# Side-chain replacements in a nanobody directed at a FecR domain protein

The starting design was a 115-residue nanobody (VHH) that rested all three of its complementarity-determining regions (CDRs) on a patch of strands and loops in its target, a FecR protein domain-containing protein. All structures and binding changes described here came from a computational model, and none was measured. Residues are numbered sequentially along each chain, without an antibody numbering scheme.

Target sequence: MGGVQQVLKAAALAVALAWSAAVGPAQADDRLIGTVKTAEGEVALVRGNATLAAAVGDDVQLHDRLRTGSDGSVGVTLNDGTLISLGPNSLFEFSEFEYAPQRGAFGFLGTIDGGTMLYSSGKVGKLAPDRTRIKTPISVIAVRGTRFAVGLPAAAGN

Starting binder sequence: QLQLVESGGGLVQAGGSMRLSCAASRNIVNYEMGWHRQAPGKQRELVAKILVGIITYADSVKGRFTISRDNTKNTVYLQMNSLKVEDTAVYYCAARRGLKGNTYWGQGTQVTVSS

Here is the predicted structure of the unmutated complex.
Amino acid sequence: MGGVQQVLKAAALAVALAWSAAVGPAQADDRLIGTVKTAEGEVALVRGNATLAAAVGDDVQLHDRLRTGSDGSVGVTLNDGTLISLGPNSLFEFSEFEYAPQRGAFGFLGTIDGGTMLYSSGKVGKLAPDRTRIKTPISVIAVRGTRFAVGLPAAAGN
Amino acid sequence: QLQLVESGGGLVQAGGSMRLSCAASRNIVNYEMGWHRQAPGKQRELVAKILVGIITYADSVKGRFTISRDNTKNTVYLQMNSLKVEDTAVYYCAARRGLKGNTYWGQGTQVTVSS
Repeated sequence: MGGVQQVLKAAALAVALAWSAAVGPAQADDRLIGTVKTAEGEVALVRGNATLAAAVGDDVQLHDRLRTGSDGSVGVTLNDGTLISLGPNSLFEFSEFEYAPQRGAFGFLGTIDGGTMLYSSGKVGKLAPDRTRIKTPISVIAVRGTRFAVGLPAAAGN
Repeated sequence: QLQLVESGGGLVQAGGSMRLSCAASRNIVNYEMGWHRQAPGKQRELVAKILVGIITYADSVKGRFTISRDNTKNTVYLQMNSLKVEDTAVYYCAARRGLKGNTYWGQGTQVTVSS
């Protein structure tokens, strides 16, 4: 379906403005931002209303959330080489990711609501550090440098 | 690969209780575990599922059924209380992991609720 991506891009202004009901399973390919590289213990990938056990090789989309249990950990590599790792009892969302060097468009926003994470920079963080941020319950932190760690109380279950 | 064996089914009077068990042949910590059921002439339907403290119940069983798991025993349970005749079905244990993963199914155990 090579033409579907071009049609979606051509209709993207209209679709983005309308959030049309026509936005279905096919839009998942345009929003693919990375891949699960490691998954140990209990790890849930939450996508919209769906929840599934994460496995190595699973595609990650924008706005996916990862939740880890008390024995869980997960590692994700984004398309620009950014590494995101979560320790136990964590809840994290890929809130913003744009890596389009041909358009000069870069951005990353990760939202962590609890638990622990490690960030290791990829091309977005190196080329646009001013657009690389981590949001916590109490602040938004601009990430500087090649690695960044966050430690928060365990994610509230409910 | 992963094998699932259900037990605990049988005949019970309406209003009664029953507990189903599902023994897995391997570690299940990385799996979403669930129970489904199929009544005669109907499609198989979700009853309950559990992953990382996220539990989903079908509306028809909320408040009456409880899913739990014991990862150290590789076992999943379904406690069924206040059973109704419409709960009569074959109950299947299921396990799934990953976007592309197949669902593993047990052989099923019959639950019959008499009035």

In CDR1, V29 lay against target G41, whose backbone formed a hydrogen bond with binder N30. In CDR2, L51 covered target A44, L52 and A53, V52 nestled among target E42, V43, A44, R67 and T68, and I54 leaned on target R67. Framework R69 formed a salt bridge with target E42. In CDR3, R97 lay across target A53 and A55, G98 paired its backbone with that of target A53, and L99 met target L52, D58 and D59, its backbone hydrogen-bonded to D58.

Each candidate was built from, and compared with, the best design at that point, called the parent.

## L99I

The predicted binding outlook for L99I was neutral. This CDR3 replacement moved the side-chain branch closer to the backbone, giving up contact with target D59 but keeping target L52 and D58, along with the hydrogen bond to D58. The lost contact appeared to matter little, and the starting design remained the parent.

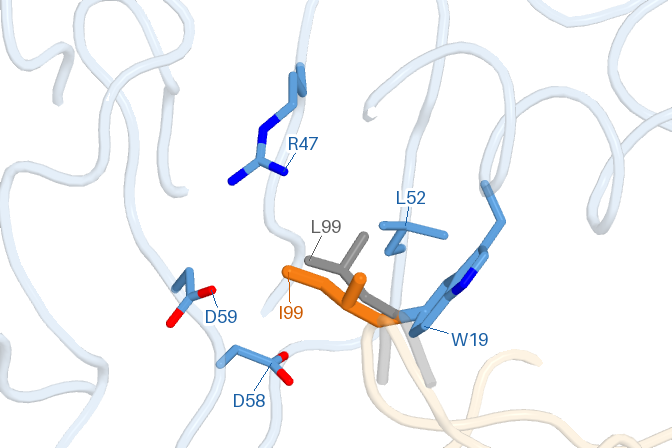
L99I near target L52, D58 and D59, with the old binder laid onto the new pose, the old side chain in gray, the new one in orange and target residues in blue. Here and below, any dashes link polar atoms that lie close in one sampled model; the text goes by what most predictions agree on, which may be fewer bonds.

## V29A

The candidate carrying V29A far outperformed the parent in modelled binding. Alanine kept valine's contact with target G41 and added a main-chain hydrogen bond to the backbone of target E42. That glutamate also gained a hydrogen bond with the backbone of binder V52 and packing from binder R69. Removing two methyl groups probably let CDR1 settle closer to the target loop. V29A was carried forward.

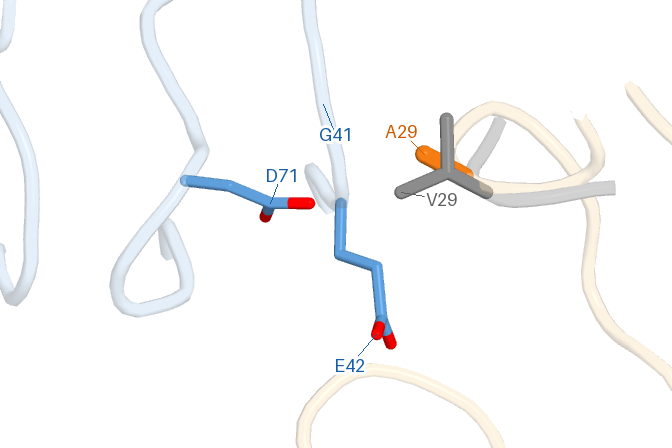
V29A beside target G41, E42 and D71.

## I54S

The I54S variant was expected to bind about as well as the parent. Isoleucine had leaned on target R67, whereas the small, polar serine touched target T51. Binder V52 exchanged contact with target A44 for G69, and binder A29 lost its backbone hydrogen bond. These shifts may have offset one another, and the replacement was not kept.

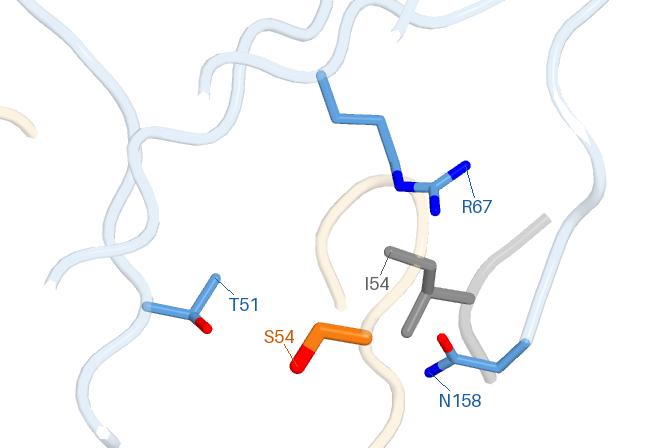
I54S with target T51, R67 and N158.

## V52A

With V52A installed, the nanobody was predicted to be a superior binder. Alanine gave up valine's contacts with target V43 and A44, but still met E42 and R67 and kept the backbone hydrogen bond to E42. Neighbouring binder L51 left target L52 and gained contact with target E42. A methyl group seemed to suit this site better than a branched side chain, perhaps by easing crowding. V52A joined V29A in the parent.

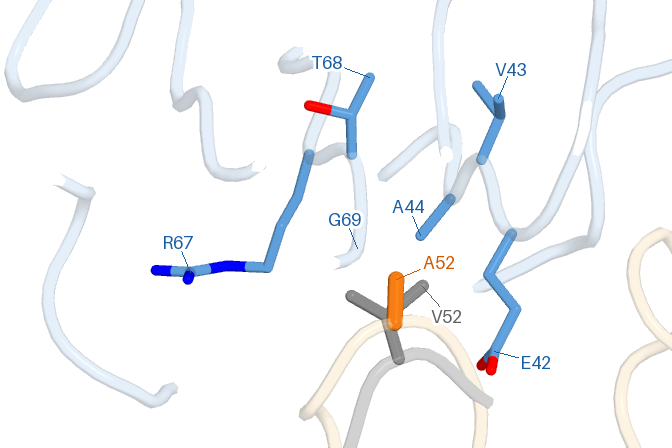
V52A among target E42, V43, A44 and R67.

## A52S

A52S appeared to leave predicted affinity far lower. Serine added hydrogen bonds to the backbones of target E42 and R67, although it no longer packed against E42. A hydroxyl must shed water to enter a confined site, and the new bonds may not have repaid that cost or the extra bulk. The parent kept alanine.

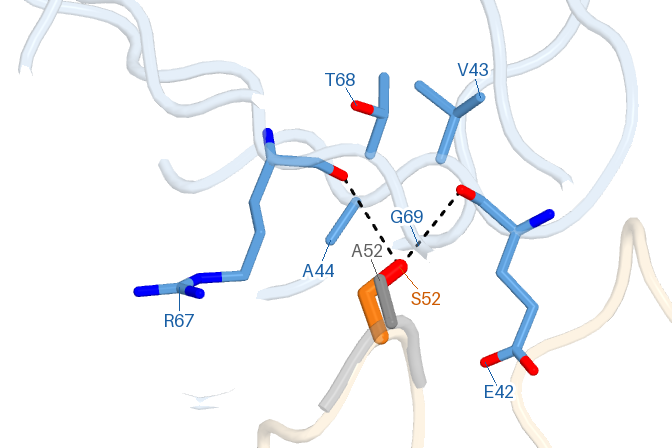
A52S among target E42, R67 and T68.

## G98F

For G98F, the computed binding outlook was strongly negative. Glycine's backbone pairing with target A53 disappeared, and phenylalanine only grazed target D58. Binder R97 also lost target A53, while binder A29 and L51 lost their links to target E42. Glycine permits close approaches and backbone angles that other residues resist, so the ring probably disturbed the seating of the whole nanobody. The replacement was dropped.

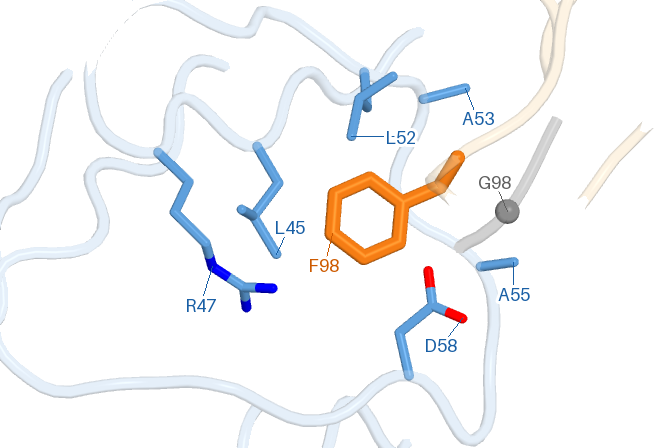
G98F near target A53, A55 and D58.

## E32L and R97I

The candidate combining E32L and R97I surpassed the parent in predicted binding. In CDR1, leucine only brushed target T51 and A53, as glutamate had. In CDR3, isoleucine covered target A53 and A55, as arginine had. Elsewhere, binder A52 gained contact with target T68, and binder I54 with target T51.

Exchanging two charged side chains for aliphatic ones plausibly suited this alanine-rich surface, although neither replacement could be credited separately. Both were carried forward.

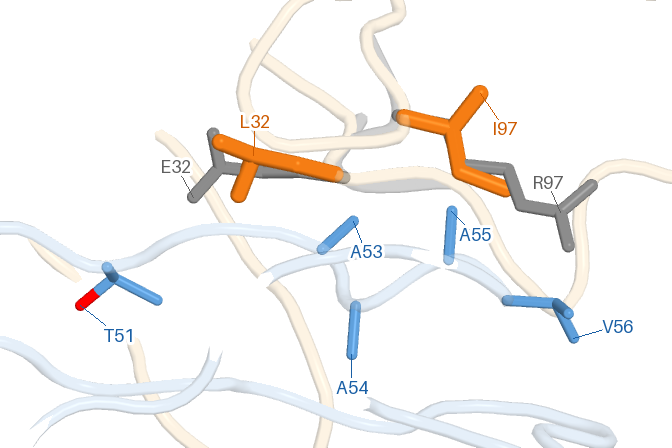
E32L and R97I alongside target T51, A53 and A55.

## L32V

The L32V variant was predicted to bind less tightly than the parent. Valine packed against target L52 and A53, where leucine had made only glancing contacts, but binder A29 lost its backbone bond to target E42. The shorter, β-branched residue may have gained local packing by shifting CDR1. Leucine was retained.

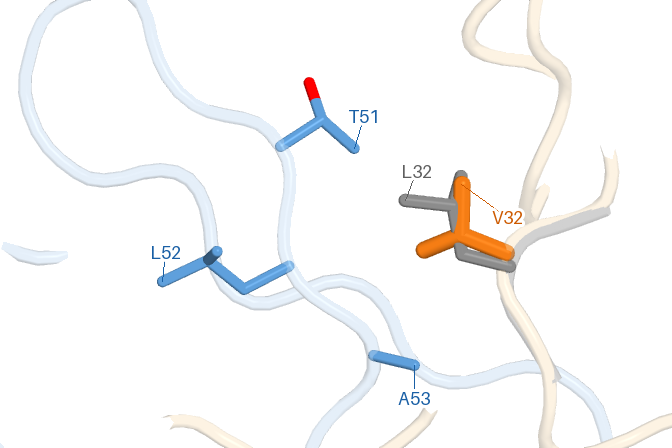
L32V facing target T51, L52 and A53.

## I54H

With I54H in place, the nanobody was modelled as an inferior binder. Isoleucine had spanned target T51 and R67. Histidine touched target V46 and T51 and hydrogen-bonded to T51, but left R67. Binder L32 gained packing on target T51, while framework N71 lost a hydrogen bond to target D71. The gains around T51 apparently failed to cover these losses, and the parent was unchanged.

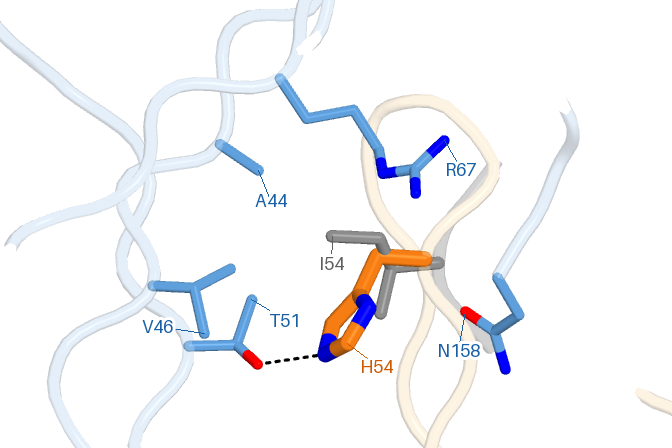
I54H near target V46, T51 and R67.

## I54Q

It seemed that I54Q left computed affinity lower. Glutamine kept contact with target R67 but lost T51. Like histidine, this fairly large polar residue failed to span both, which may explain the decline, although the smaller serine had been tolerated without doing so in an earlier parent. Isoleucine stayed.

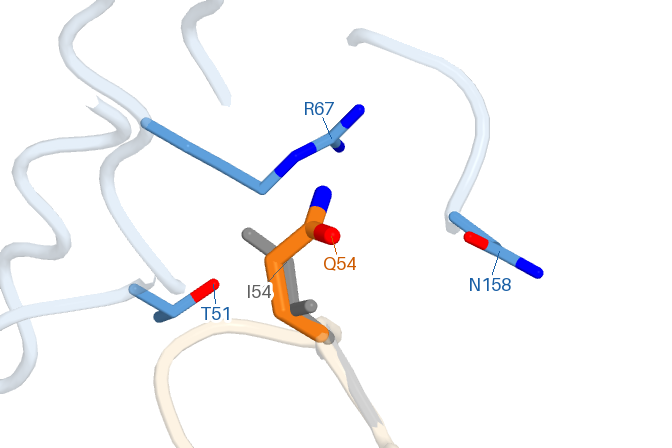
I54Q with target T51 and R67, the old binder laid onto the new pose.

## A52G and L99N

The modelled outlook for A52G together with L99N was strongly negative. Glycine kept the backbone hydrogen bond to target E42, but lost the one to R67 and all of alanine's packing on target E42, R67 and T68. Asparagine held target D58 but released L52 and D59. Binder N30 gained contact with target G41, whereas binder A29 lost its backbone bond and binder L51 withdrew from target E42 and V43.

Both replacements removed nonpolar surface, and either could have contributed to the decline. Neither was kept.

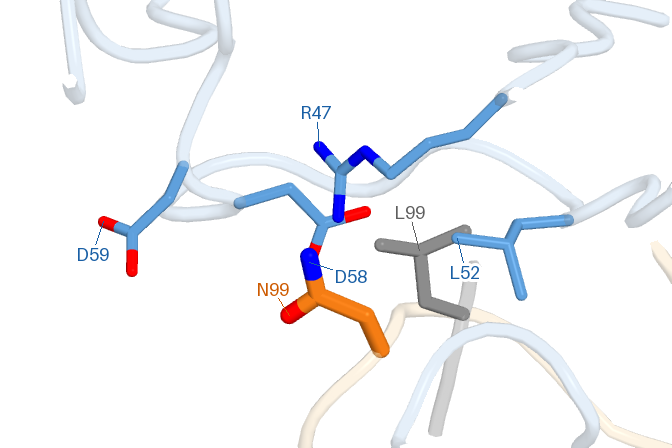
L99N beside target L52, D58 and D59.

## A52I

The candidate bearing A52I fell far short of the parent in predicted binding. Isoleucine reached more of the target, adding V43 and G69, but both backbone hydrogen bonds, to target E42 and R67, were lost. Binder A29 also parted from target G41 and E42, and binder L51 from E42. The bulky side chain probably wedged the backbones apart, consistent with the earlier gain from trimming valine. Alanine was retained.

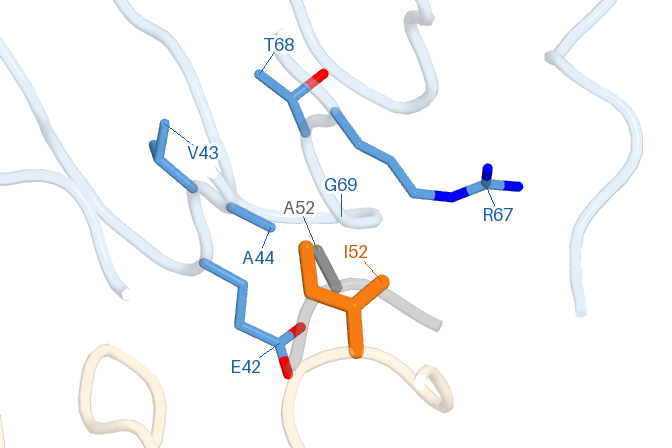
A52I among target E42, V43, R67, T68 and G69.

## L99Q

The L99Q variant was expected to bind about as tightly as the parent. Glutamine lost the hydrophobic contact with target L52 but stayed against D58 and D59, adding a hydrogen bond to the D59 backbone. Binder A52 lost target T68, and binder I54 lost target T51. The new polar interaction may have balanced the reduced packing, and the parent stood.

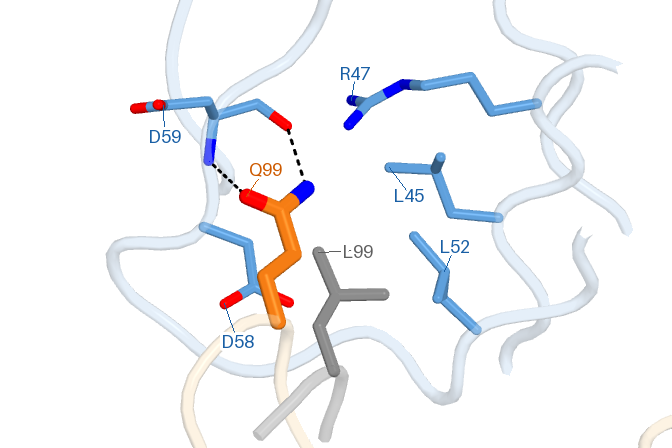
L99Q near target L52, D58 and D59.

## L99I in the later parent

With L99I installed in this parent, the model again predicted an equivalent binder. Isoleucine kept only the packing and backbone hydrogen bond with target D58, and binder A52 lost contact with target T68. Leucine's reach to target L52 and D59 therefore seemed dispensable, but the replacement offered no advantage and was not adopted.

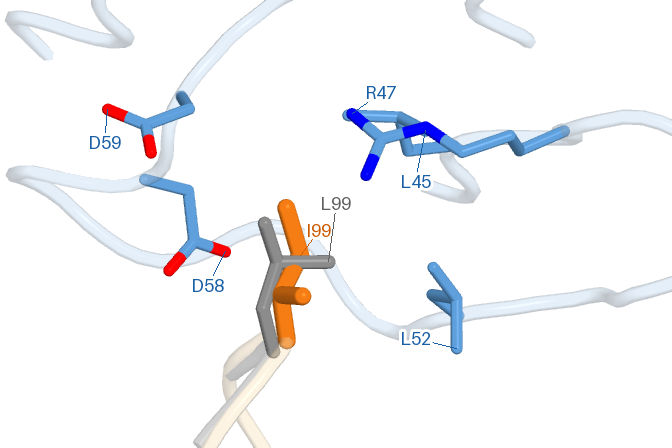
L99I beside target L52, D58 and D59.

## I54S and G98Y

Together, I54S and G98Y appeared to leave predicted affinity far lower. The nanobody could not be placed reliably on the target, so no new contacts could explain the result. Tyrosine was the likelier cause, since phenylalanine at that position had disrupted backbone pairing with target A53 and I54S alone had been tolerated. Both observations came from earlier parents, however, and did not settle the question. The pair was discarded.

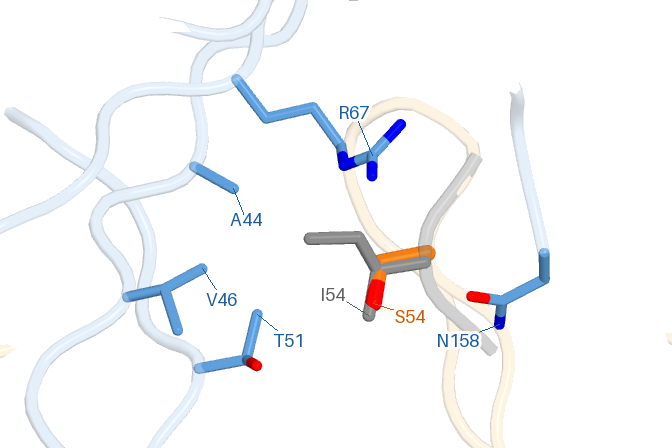
I54S with target V46, T51 and R67.

## The resulting design and the target's preferences

The best design carried V29A, E32L, V52A and R97I. Its predicted binding was far better than that of the starting design, and its interface was modelled with confidence.

Final binder sequence: QLQLVESGGGLVQAGGSMRLSCAASRNIANYLMGWHRQAPGKQRELVAKILAGIITYADSVKGRFTISRDNTKNTVYLQMNSLKVEDTAVYYCAARIGLKGNTYWGQGTQVTVSS

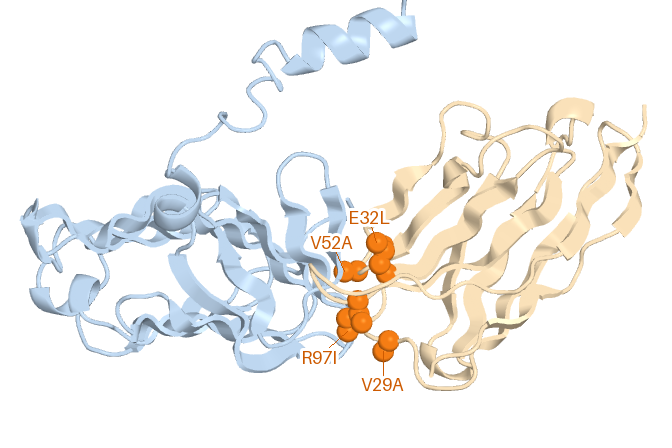
The whole final complex, with the target in pale blue, the binder in pale orange and the side chains changed from the start as orange spheres.

The predictions favored a binder whose backbone lay close to the target. Binder A29 and A52 made backbone hydrogen bonds to target E42, which was also held by binder L51 and framework R69 and N71. In CDR3, the backbones of G98 and L99 bonded to target A53 and D58, respectively.

Small side chains appeared to make this approach possible: alanine at binder positions 29 and 52, and glycine at 98. Around them, the predictions favored aliphatic residues, with leucine at 32 and isoleucine at 97 introduced as a pair, and isoleucine at 54 spanning target T51 and R67. Binder position 99 was more permissive, accepting leucine, isoleucine or glutamine.

The predictions argued against a hydroxyl or a branched side chain at binder position 52, an aromatic ring at 98, valine at 32, and histidine or glutamine at 54. Extra side-chain contacts did not reliably improve modelled binding, particularly when they came at the expense of backbone hydrogen bonds.